Client: How does a small protein grip a surface that mixes greasy tryptophan and methionine side chains with hydroxyls, backbone groups and an acidic aspartate? That is the problem posed by this site on a bacterial thiol reductase thioredoxin.

The target sequence is: MNNALSGGRTLYMEQPNSEIVQCSQCGAKNRVPLYRTNEKAKCGKCGSLLNPAAGEDEKPYLLRCTECGARNKVPAGKTDKGPVCGVCKKPLRTEEIFKPQPVMVTEASFQKDVLGSPLPVLLFAWAPWCTTCRTFMPVIDGYAREVRGRVRVAKMNVDQTPNLASTYAIMSVPQIFVFDGGKLRENFPGAMQKNEIEMRMSRYL

The starting minibinder, 70 residues long, is: SKAERLLDRFIEVLEEGGFSESPLRAAKNYRDKVRNGEAKFESEEERRSTERRIEKLIEVYERKLRRRRQ

The two are predicted to dock like this:
């Protein structure tokens, strides 16, 4: 039970509706409603989870340098501190890692959103006529929410991207592609369960 | 089926050109699934869209093959 008030002052503890929680990663103090202290409350300074039992967000972010391709581990609290690549010293592109997803990919956006991503990309190729694709859309959407900041999840309507479909020899949908560092690393036919997606993507995290 | 014949033609073009092995293996796997009934079209729209994509692939790779021979 976190009942402390910092600075040598003690709040009267009966029936408080919020409390101060000190971040274990950066030391910043955060006011959290008491009924949410066991949930996904995040530090306002570094973004780390304040509840250690939800420590999945304490892992560093693995970012590719968009200039030289080197992999860089960035501590969870440092993504907004202007981190630089350890190899080439250029700034890491951290401002887009939390953008809303799934990202809708077009012929025009593929280079920036997929090949130029500092995150590994899971690209879901689909079509409106594909019943199987629509059935798996909730799985893709759910995964996208869970991995925001760590995996970029993108969708590509193959009927609207004929040149990309030719480039990657897409004959049937659904199809999943994994890009990392601007290179195609894996491709899988068909839909798969969320757990399998998680297992295949784990080596890029 | 038309889809099967298109896939056979695409495989021929890929083999003749000596292109990357990834499209060739994918085309053979898909052709085999169509041939043995594991890949079925759920609608006419799906069938036409798939056939158009394979026709486009054949066209693209045939142009690549002609460029290599020049």
């Amino acid at each position: 039970m976190n009942n402390a008030l910092s600075g040598g002052r003690t709040l009267y503890m009966e029936q408080p509706n919020s409390e101060i929680v000190q971040c274990s990663q950066c030391g910043a103090k955060n006011r959290v409603p008491l009924y949410r202290t066991n949930e996904k409350a995040k530090c306002g300074k570094c973004g780390s989870l304040l509840n250690p039992a939800a420590g999945e967000d304490e892992k560093p972010y693995l970012l590719r340098c968009t200039e030289c391709g080197a992999r860089n581990k960035v501590p969870a609290g440092k993504t907004d501190k202007g981190p630089v690549c350890g190899v080439c010293k250029k700034p890491l592109r951290t401002e887009e890692i939390f953008k809303p997803q799934p990202v809708m990919v077009t012929e025009a956006s593929f280079q920036k959103d997929v090949l130029g991503s500092p995150l590994p990309v899971l690209l879901f190729a689909w079509a409106p006529w594909c019943t199987t694709c629509r059935t798996f859309m909730p799985v893709i959407d759910g995964y996208a929410r869970e991995v925001r900041g760590r995996v970029r999840v993108a969708k590509m309507n193959v009927d609207q991207t004929p040149n990309l479909a030719s480039t990657y020899a897409i004959m049937s949908v659904p199809q999943i592609f994994v890009f990392d560092g601007g290179k195609l690393r894996e491709n899988f036919p068909g839909a798969m369960q969320k757990n399998e997606i998680e297992m295949r993507m784990s080596r890029y995290l | 089926s038309k889809a099967e014949r298109l896939l056979d033609r695409f495989i021929e073009v890929l083999e003749e050109g000596g292109f990357s092995e990834s499209p060739l293996r994918a085309a053979k796997n898909y052709r085999d699934k169509v041939r043995n009934g594991e890949a079925k079209f759920e609608s006419e729209e799906e069938r036409r869209s798939t056939e158009r994509r394979i026709e486009k692939l054949i066209e693209v790779y045939e142009r690549k093959l002609r460029r290599r021979r020049q």

Consultant: It has to cover the greasy groups while giving buried polar groups partners in place of water. All structures and binding outcomes here are computed, and none comes from an assay. Each round is compared with the best design so far. The residues we discuss numbered up to 70 are the binder's, and those above 100 are the target's.

Client: Explain what Leu7→Phe with Leu57→Val does to binding.

Consultant: It leaves predicted binding about the same. Neither the starting design nor this variant, altered in helices 1 and 3, can be placed reliably on the target, so there are no contacts to compare. The starting design stays.

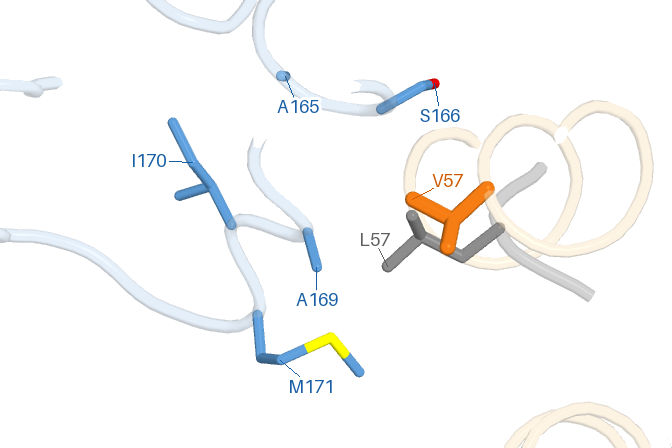
Leu57→Val is shown with the old side chain gray, the new one orange, and target residues including Ser166, Ala169 and Met171 blue. Throughout, dashed lines are the polar contacts of just the one model drawn; the description keeps to bonds found in a majority of the models.

Client: Glu46→Ala would impair recognition of the target. True or false?

Consultant: False; predicted recognition improves greatly. The binder now takes a defined position, with Ala46 in helix 3 against the target's Trp129. A methyl group probably fits beside that indole ring more easily than a longer, charged glutamate. Ala46 is carried forward.

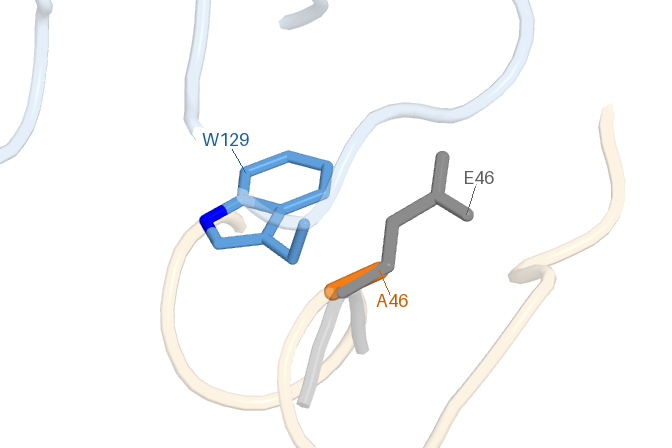
Glu46→Ala is shown beside target Trp129.

Client: Is the variant with Glu42→Met and Ala46→Leu predicted to be the better binder?

Consultant: No, it is predicted to be far worse. Glu42, in a binder loop, lies against Cys130 and Thr131 and hydrogen-bonds to both the backbone and side chain of Thr131, while Ala46 meets Trp129. With both replaced, no dependable binding arrangement remains. Either mutation could be responsible, and neither is kept.

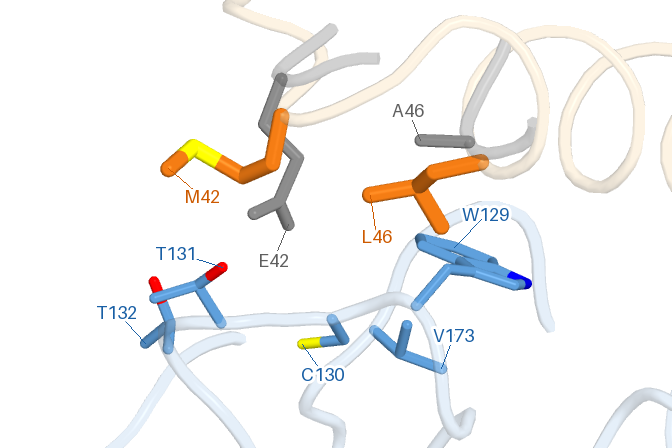
Glu42→Met and Ala46→Leu are laid onto the earlier design's pose, near target Trp129, Cys130 and Thr131.

Client: What does Ala46→Met do to binding?

Consultant: It severely impairs predicted binding. Methionine still touches Trp129, but Glu42 loses its contact with Cys130. The binder's Glu45 is also no longer near the like-charged Asp159, which evidently does not compensate. I infer that the longer side chain shifts this end of the binder. Alanine stays.

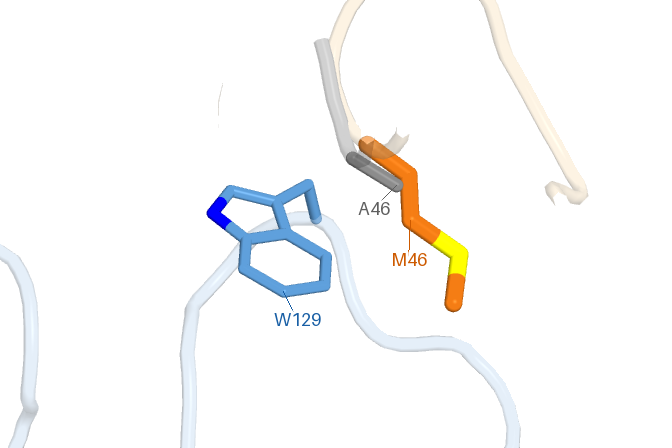
Ala46→Met is shown next to target Trp129.

Client: Would it be true to say that Tyr30→Ala impairs recognition?

Consultant: Yes, modelled recognition is badly impaired. Tyr30 in helix 2 rests against Met171 and Ser172, and without its ring the binder's placement becomes uncertain. Aromatic rings pair well with methionine, and alanine is presumably too short to reach. Tyr30 is retained.

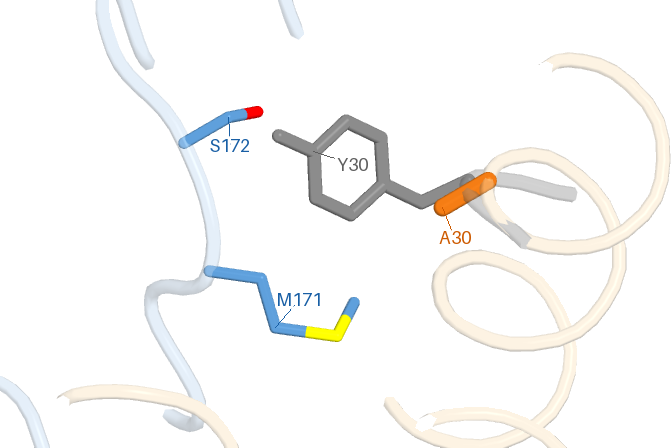
Tyr30→Ala is shown with target Met171 and Ser172.

Client: Is the Leu57→Ile variant expected to bind better?

Consultant: Yes, it is predicted to be better. Either side chain at this helix 3 position contacts Ser166 and Ala169, but new contacts appear elsewhere: Leu7 with Met171, Phe10 with Ala169, and Arg53 with Ala165. Branching closer to the backbone may let the helices settle more snugly on the target. Ile57 joins Ala46 in the best design so far.

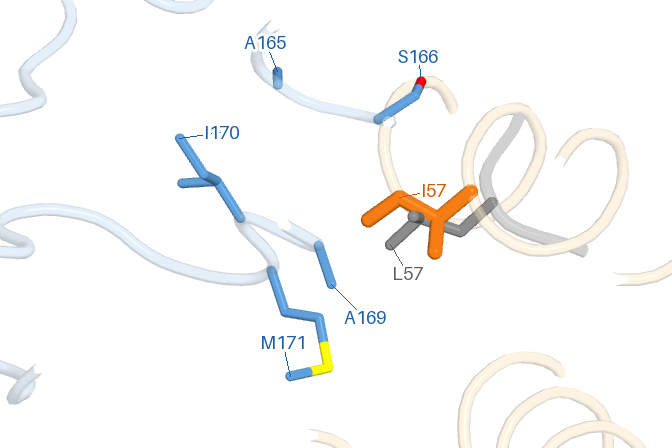
Leu57→Ile is shown among target Ala165, Ser166, Ala169 and Met171.

Client: Explain what Glu42→Met does on its own.

Consultant: It sharply weakens predicted binding, leaving no trustworthy placement. Methionine has similar reach to glutamate but lacks the carboxylate that hydrogen-bonds to Thr131, which suggests that those bonds help anchor the loop. Glu42 stays.

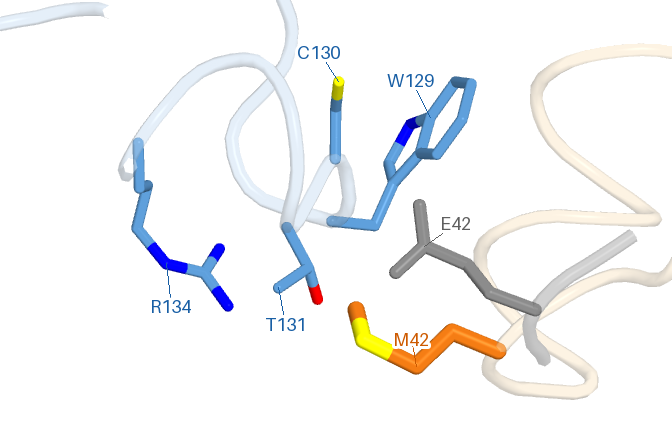
Glu42→Met is shown near target Trp129, Cys130, Thr131 and Arg134.

Client: Thr50→Ser would impair recognition. True or false?

Consultant: True, predicted recognition falls steeply. Thr50 in helix 3 only grazes Trp129 and Met171, yet with serine the binder finds no clear position. Such light contacts do not explain so large a loss. Threonine is kept.

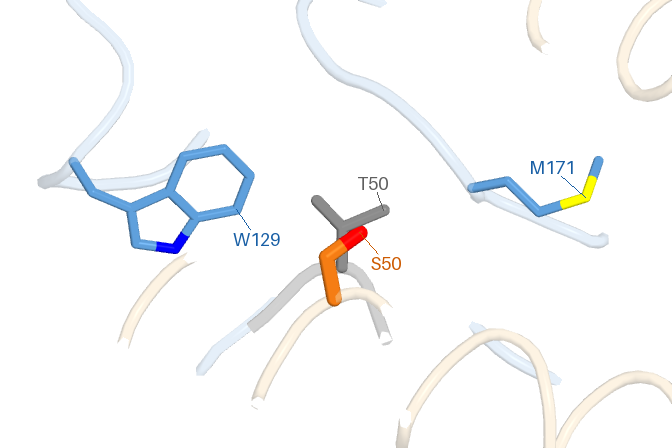
Thr50→Ser is shown with target Trp129 and Met171.

Client: Does Val34→Ile with Lys56→Arg give a better predicted binder?

Consultant: Yes, it is predicted to be better. Position 34 in helix 2 makes no consistent target contact before or after, and position 56 in helix 3 lies against Pro162 as either lysine or arginine. The contacts leave the gain unexplained, and neither mutation can take the credit alone. Both are carried forward.

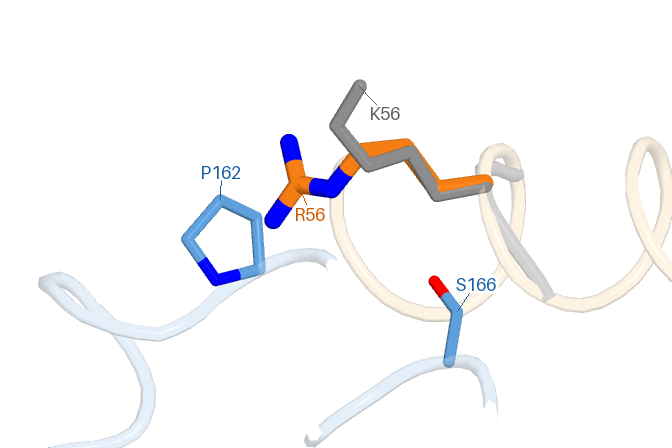
Lys56→Arg is shown beside target Pro162 and Ser166.

Client: What happens to binding with Ala27→Thr and Ala46→Leu?

Consultant: It is predicted to suffer greatly. Ala27 in helix 2 sits against Met171 and Ala46 against Trp129, and enlarging both leaves no reliable model of the complex. Crowding would fit the other results at position 46, but the effect of Thr27 cannot be separated out. Both alanines stay.

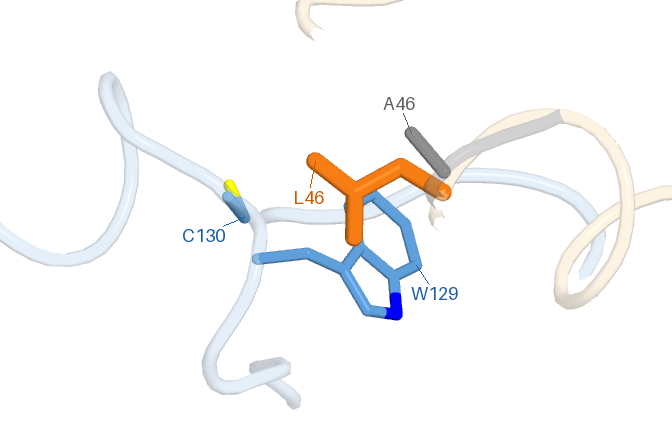
Ala46→Leu is laid onto the earlier design's pose, beside target Trp129 and Cys130.

Client: Suppose I say that Leu7→Trp with Tyr61→Leu would impair recognition. Is that true?

Consultant: It is, and the predicted loss is large. Leu7 in helix 1 contacts Met171, while Tyr61 in helix 3 brushes Ser166, Thr167 and Ala169. The variant cannot be positioned with any certainty. Tryptophan may be too bulky, or the tyrosine may matter more than its contacts suggest. Neither mutation is adopted.

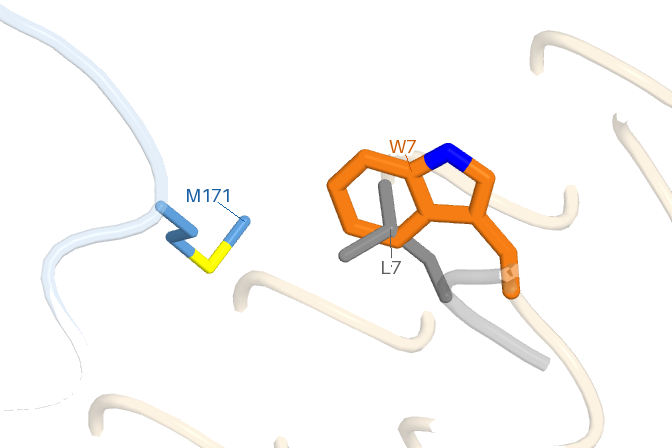
Leu7→Trp is shown near target Met171.

Client: Is Ser49→Lys predicted to make the better binder?

Consultant: No, it is predicted to be comparable. Ser49 in helix 3 touches Trp129 and hydrogen-bonds to it and to Asp159. Lysine still touches the ring but trades those bonds for a salt bridge to Asp159. Val60 also gains contact with Ser166, and Glu45 is no longer close to Asp159. The gains and losses may simply cancel, and Ser49 stays.

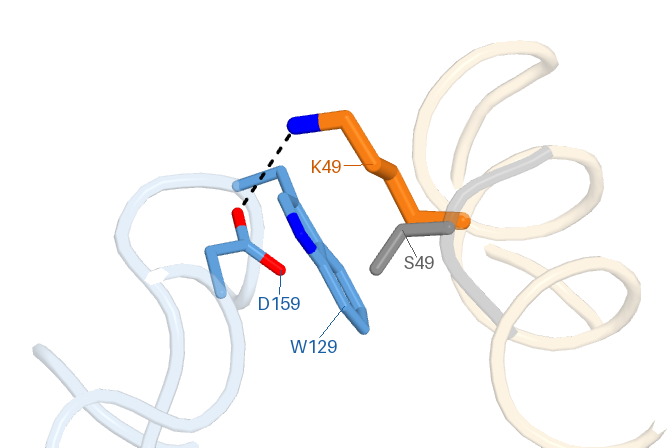
Ser49→Lys is shown with target Trp129 and Asp159.

Client: Explain the effect of Val60→Ser on binding.

Consultant: It leaves computed binding essentially unchanged. Both side chains, late in helix 3, only skim Ser166, so this position probably lies at the rim of the interface, where polarity matters little. Val60 remains.

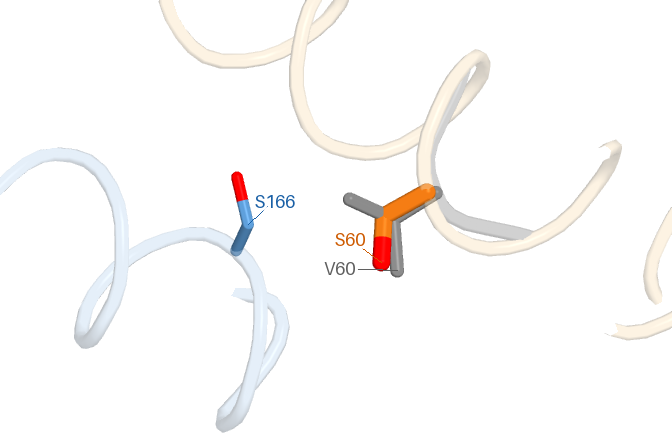
Val60→Ser is shown beside target Ser166.

Client: Glu42→Val with Arg56→Lys would impair recognition. True or false?

Consultant: True, predicted recognition is much poorer. Val42 loses the hydrogen bonds to Thr131 and makes only glancing contact with it and Trp129. Lys56 still meets Pro162 and adds a hydrogen bond to Asn163. The earlier Glu42→Met result makes the missing carboxylate a plausible cause, but this pair does not isolate it. Neither mutation is kept.

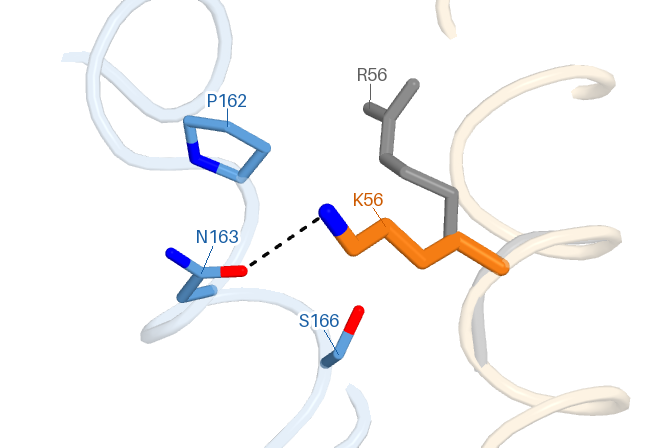
Arg56→Lys is shown with target Pro162, Asn163 and Ser166.

Client: Is the Glu42→Ile variant expected to be the better binder?

Consultant: No, it is predicted to be worse, though the drop is smaller than with methionine. Isoleucine still leans on Thr131 but gives up the hydrogen bonds and the Cys130 contact. Ile57 also loses a contact with Met171 that it makes in the best design so far. Nonpolar packing seems at most a partial substitute for glutamate, which stays.

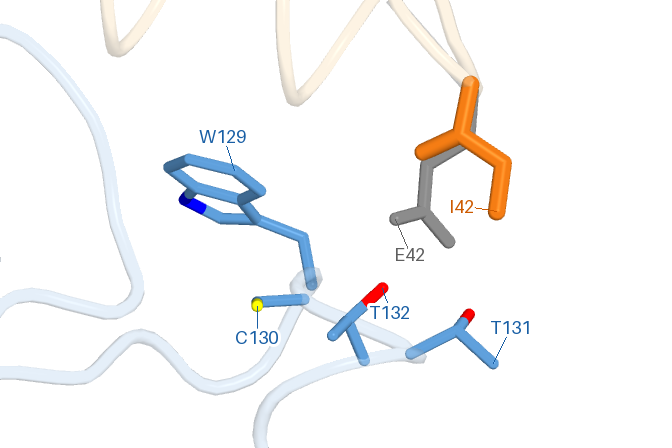
Glu42→Ile is shown near target Trp129, Cys130, Thr131 and Thr132.

Client: What does Arg53→Ile do to binding?

Consultant: It greatly impairs predicted binding. Arg53 in helix 3 lies along Val158 and Ala165 and hydrogen-bonds to the backbone of Ile170 and Met171. Isoleucine hardly reaches Val158, Ala165 and Ile170, and Ile57 again loses Met171. Arginine apparently suits this spot because its long stem covers nonpolar surface while its tip donates hydrogen bonds. It is retained.

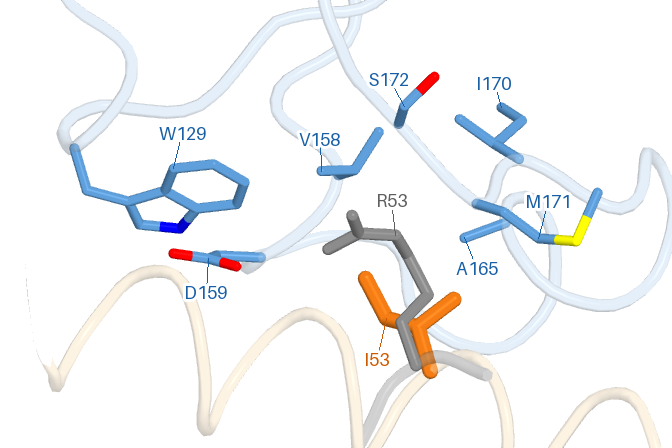
Arg53→Ile is shown among target Val158, Ala165, Ile170 and Met171.

Client: Is it true that Thr50→Val would impair recognition?

Consultant: Yes, modelled recognition is severely impaired. Valine presses on Trp129, where threonine only grazes that ring and Met171. Arg53 gains a salt bridge to Asp159, Arg56 gains a hydrogen bond to Asn163, and Glu45 is no longer near Asp159, but Ile57 loses Met171. Attractive new contacts can therefore accompany a worse prediction. Since serine also fares badly, this position may need both threonine's hydroxyl and its methyl group. Thr50 stays.

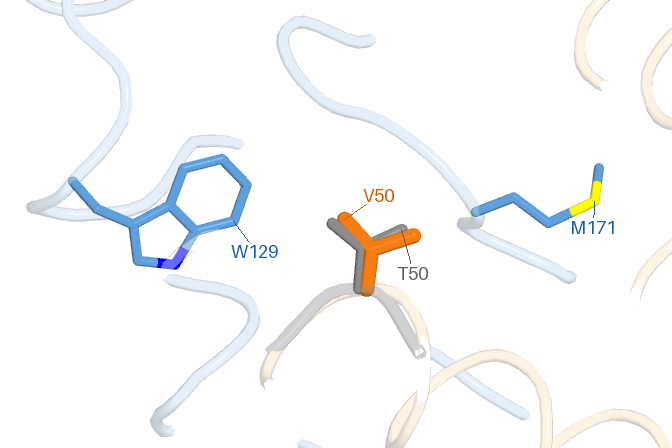
Thr50→Val is shown with target Trp129 and Met171.

Client: Which design comes out best overall?

Consultant: The one carrying Val34→Ile, Glu46→Ala, Lys56→Arg and Leu57→Ile. It is predicted to bind far better than the starting design, and its interface is modelled with confidence.

Its sequence is: SKAERLLDRFIEVLEEGGFSESPLRAAKNYRDKIRNGEAKFESEEARRSTERRIERIIEVYERKLRRRRQ

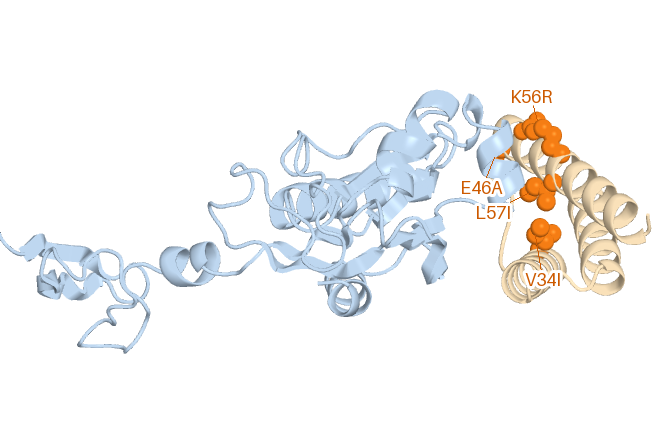
The whole final complex is shown with the target pale blue, the binder pale orange, and side chains that differ from the start as orange spheres.

Client: So what does this target want from a binder?

Consultant: The predictions favor a close fit around the target's Trp129 and Met171. Against Trp129, they prefer a small alanine at position 46, with threonine nearby at 50. Around Met171, they favor a nonpolar and aromatic cluster of Leu7, Phe10, Ala27, Tyr30, Ile54 and Ile57, in which single mutations support the ring at 30 and isoleucine over leucine at 57.

They also favor two polar anchors: Glu42 bonding to Thr131, and Arg53 bonding to the backbone of Ile170 and Met171. Ile34 and Arg56 are supported only as a pair, while position 49 tolerates lysine and position 60 serine. The changes to avoid, on these predictions, are adding bulk at 46, removing the ring at 30, replacing Thr50 even with its close relatives, and swapping either polar anchor for a hydrophobic side chain.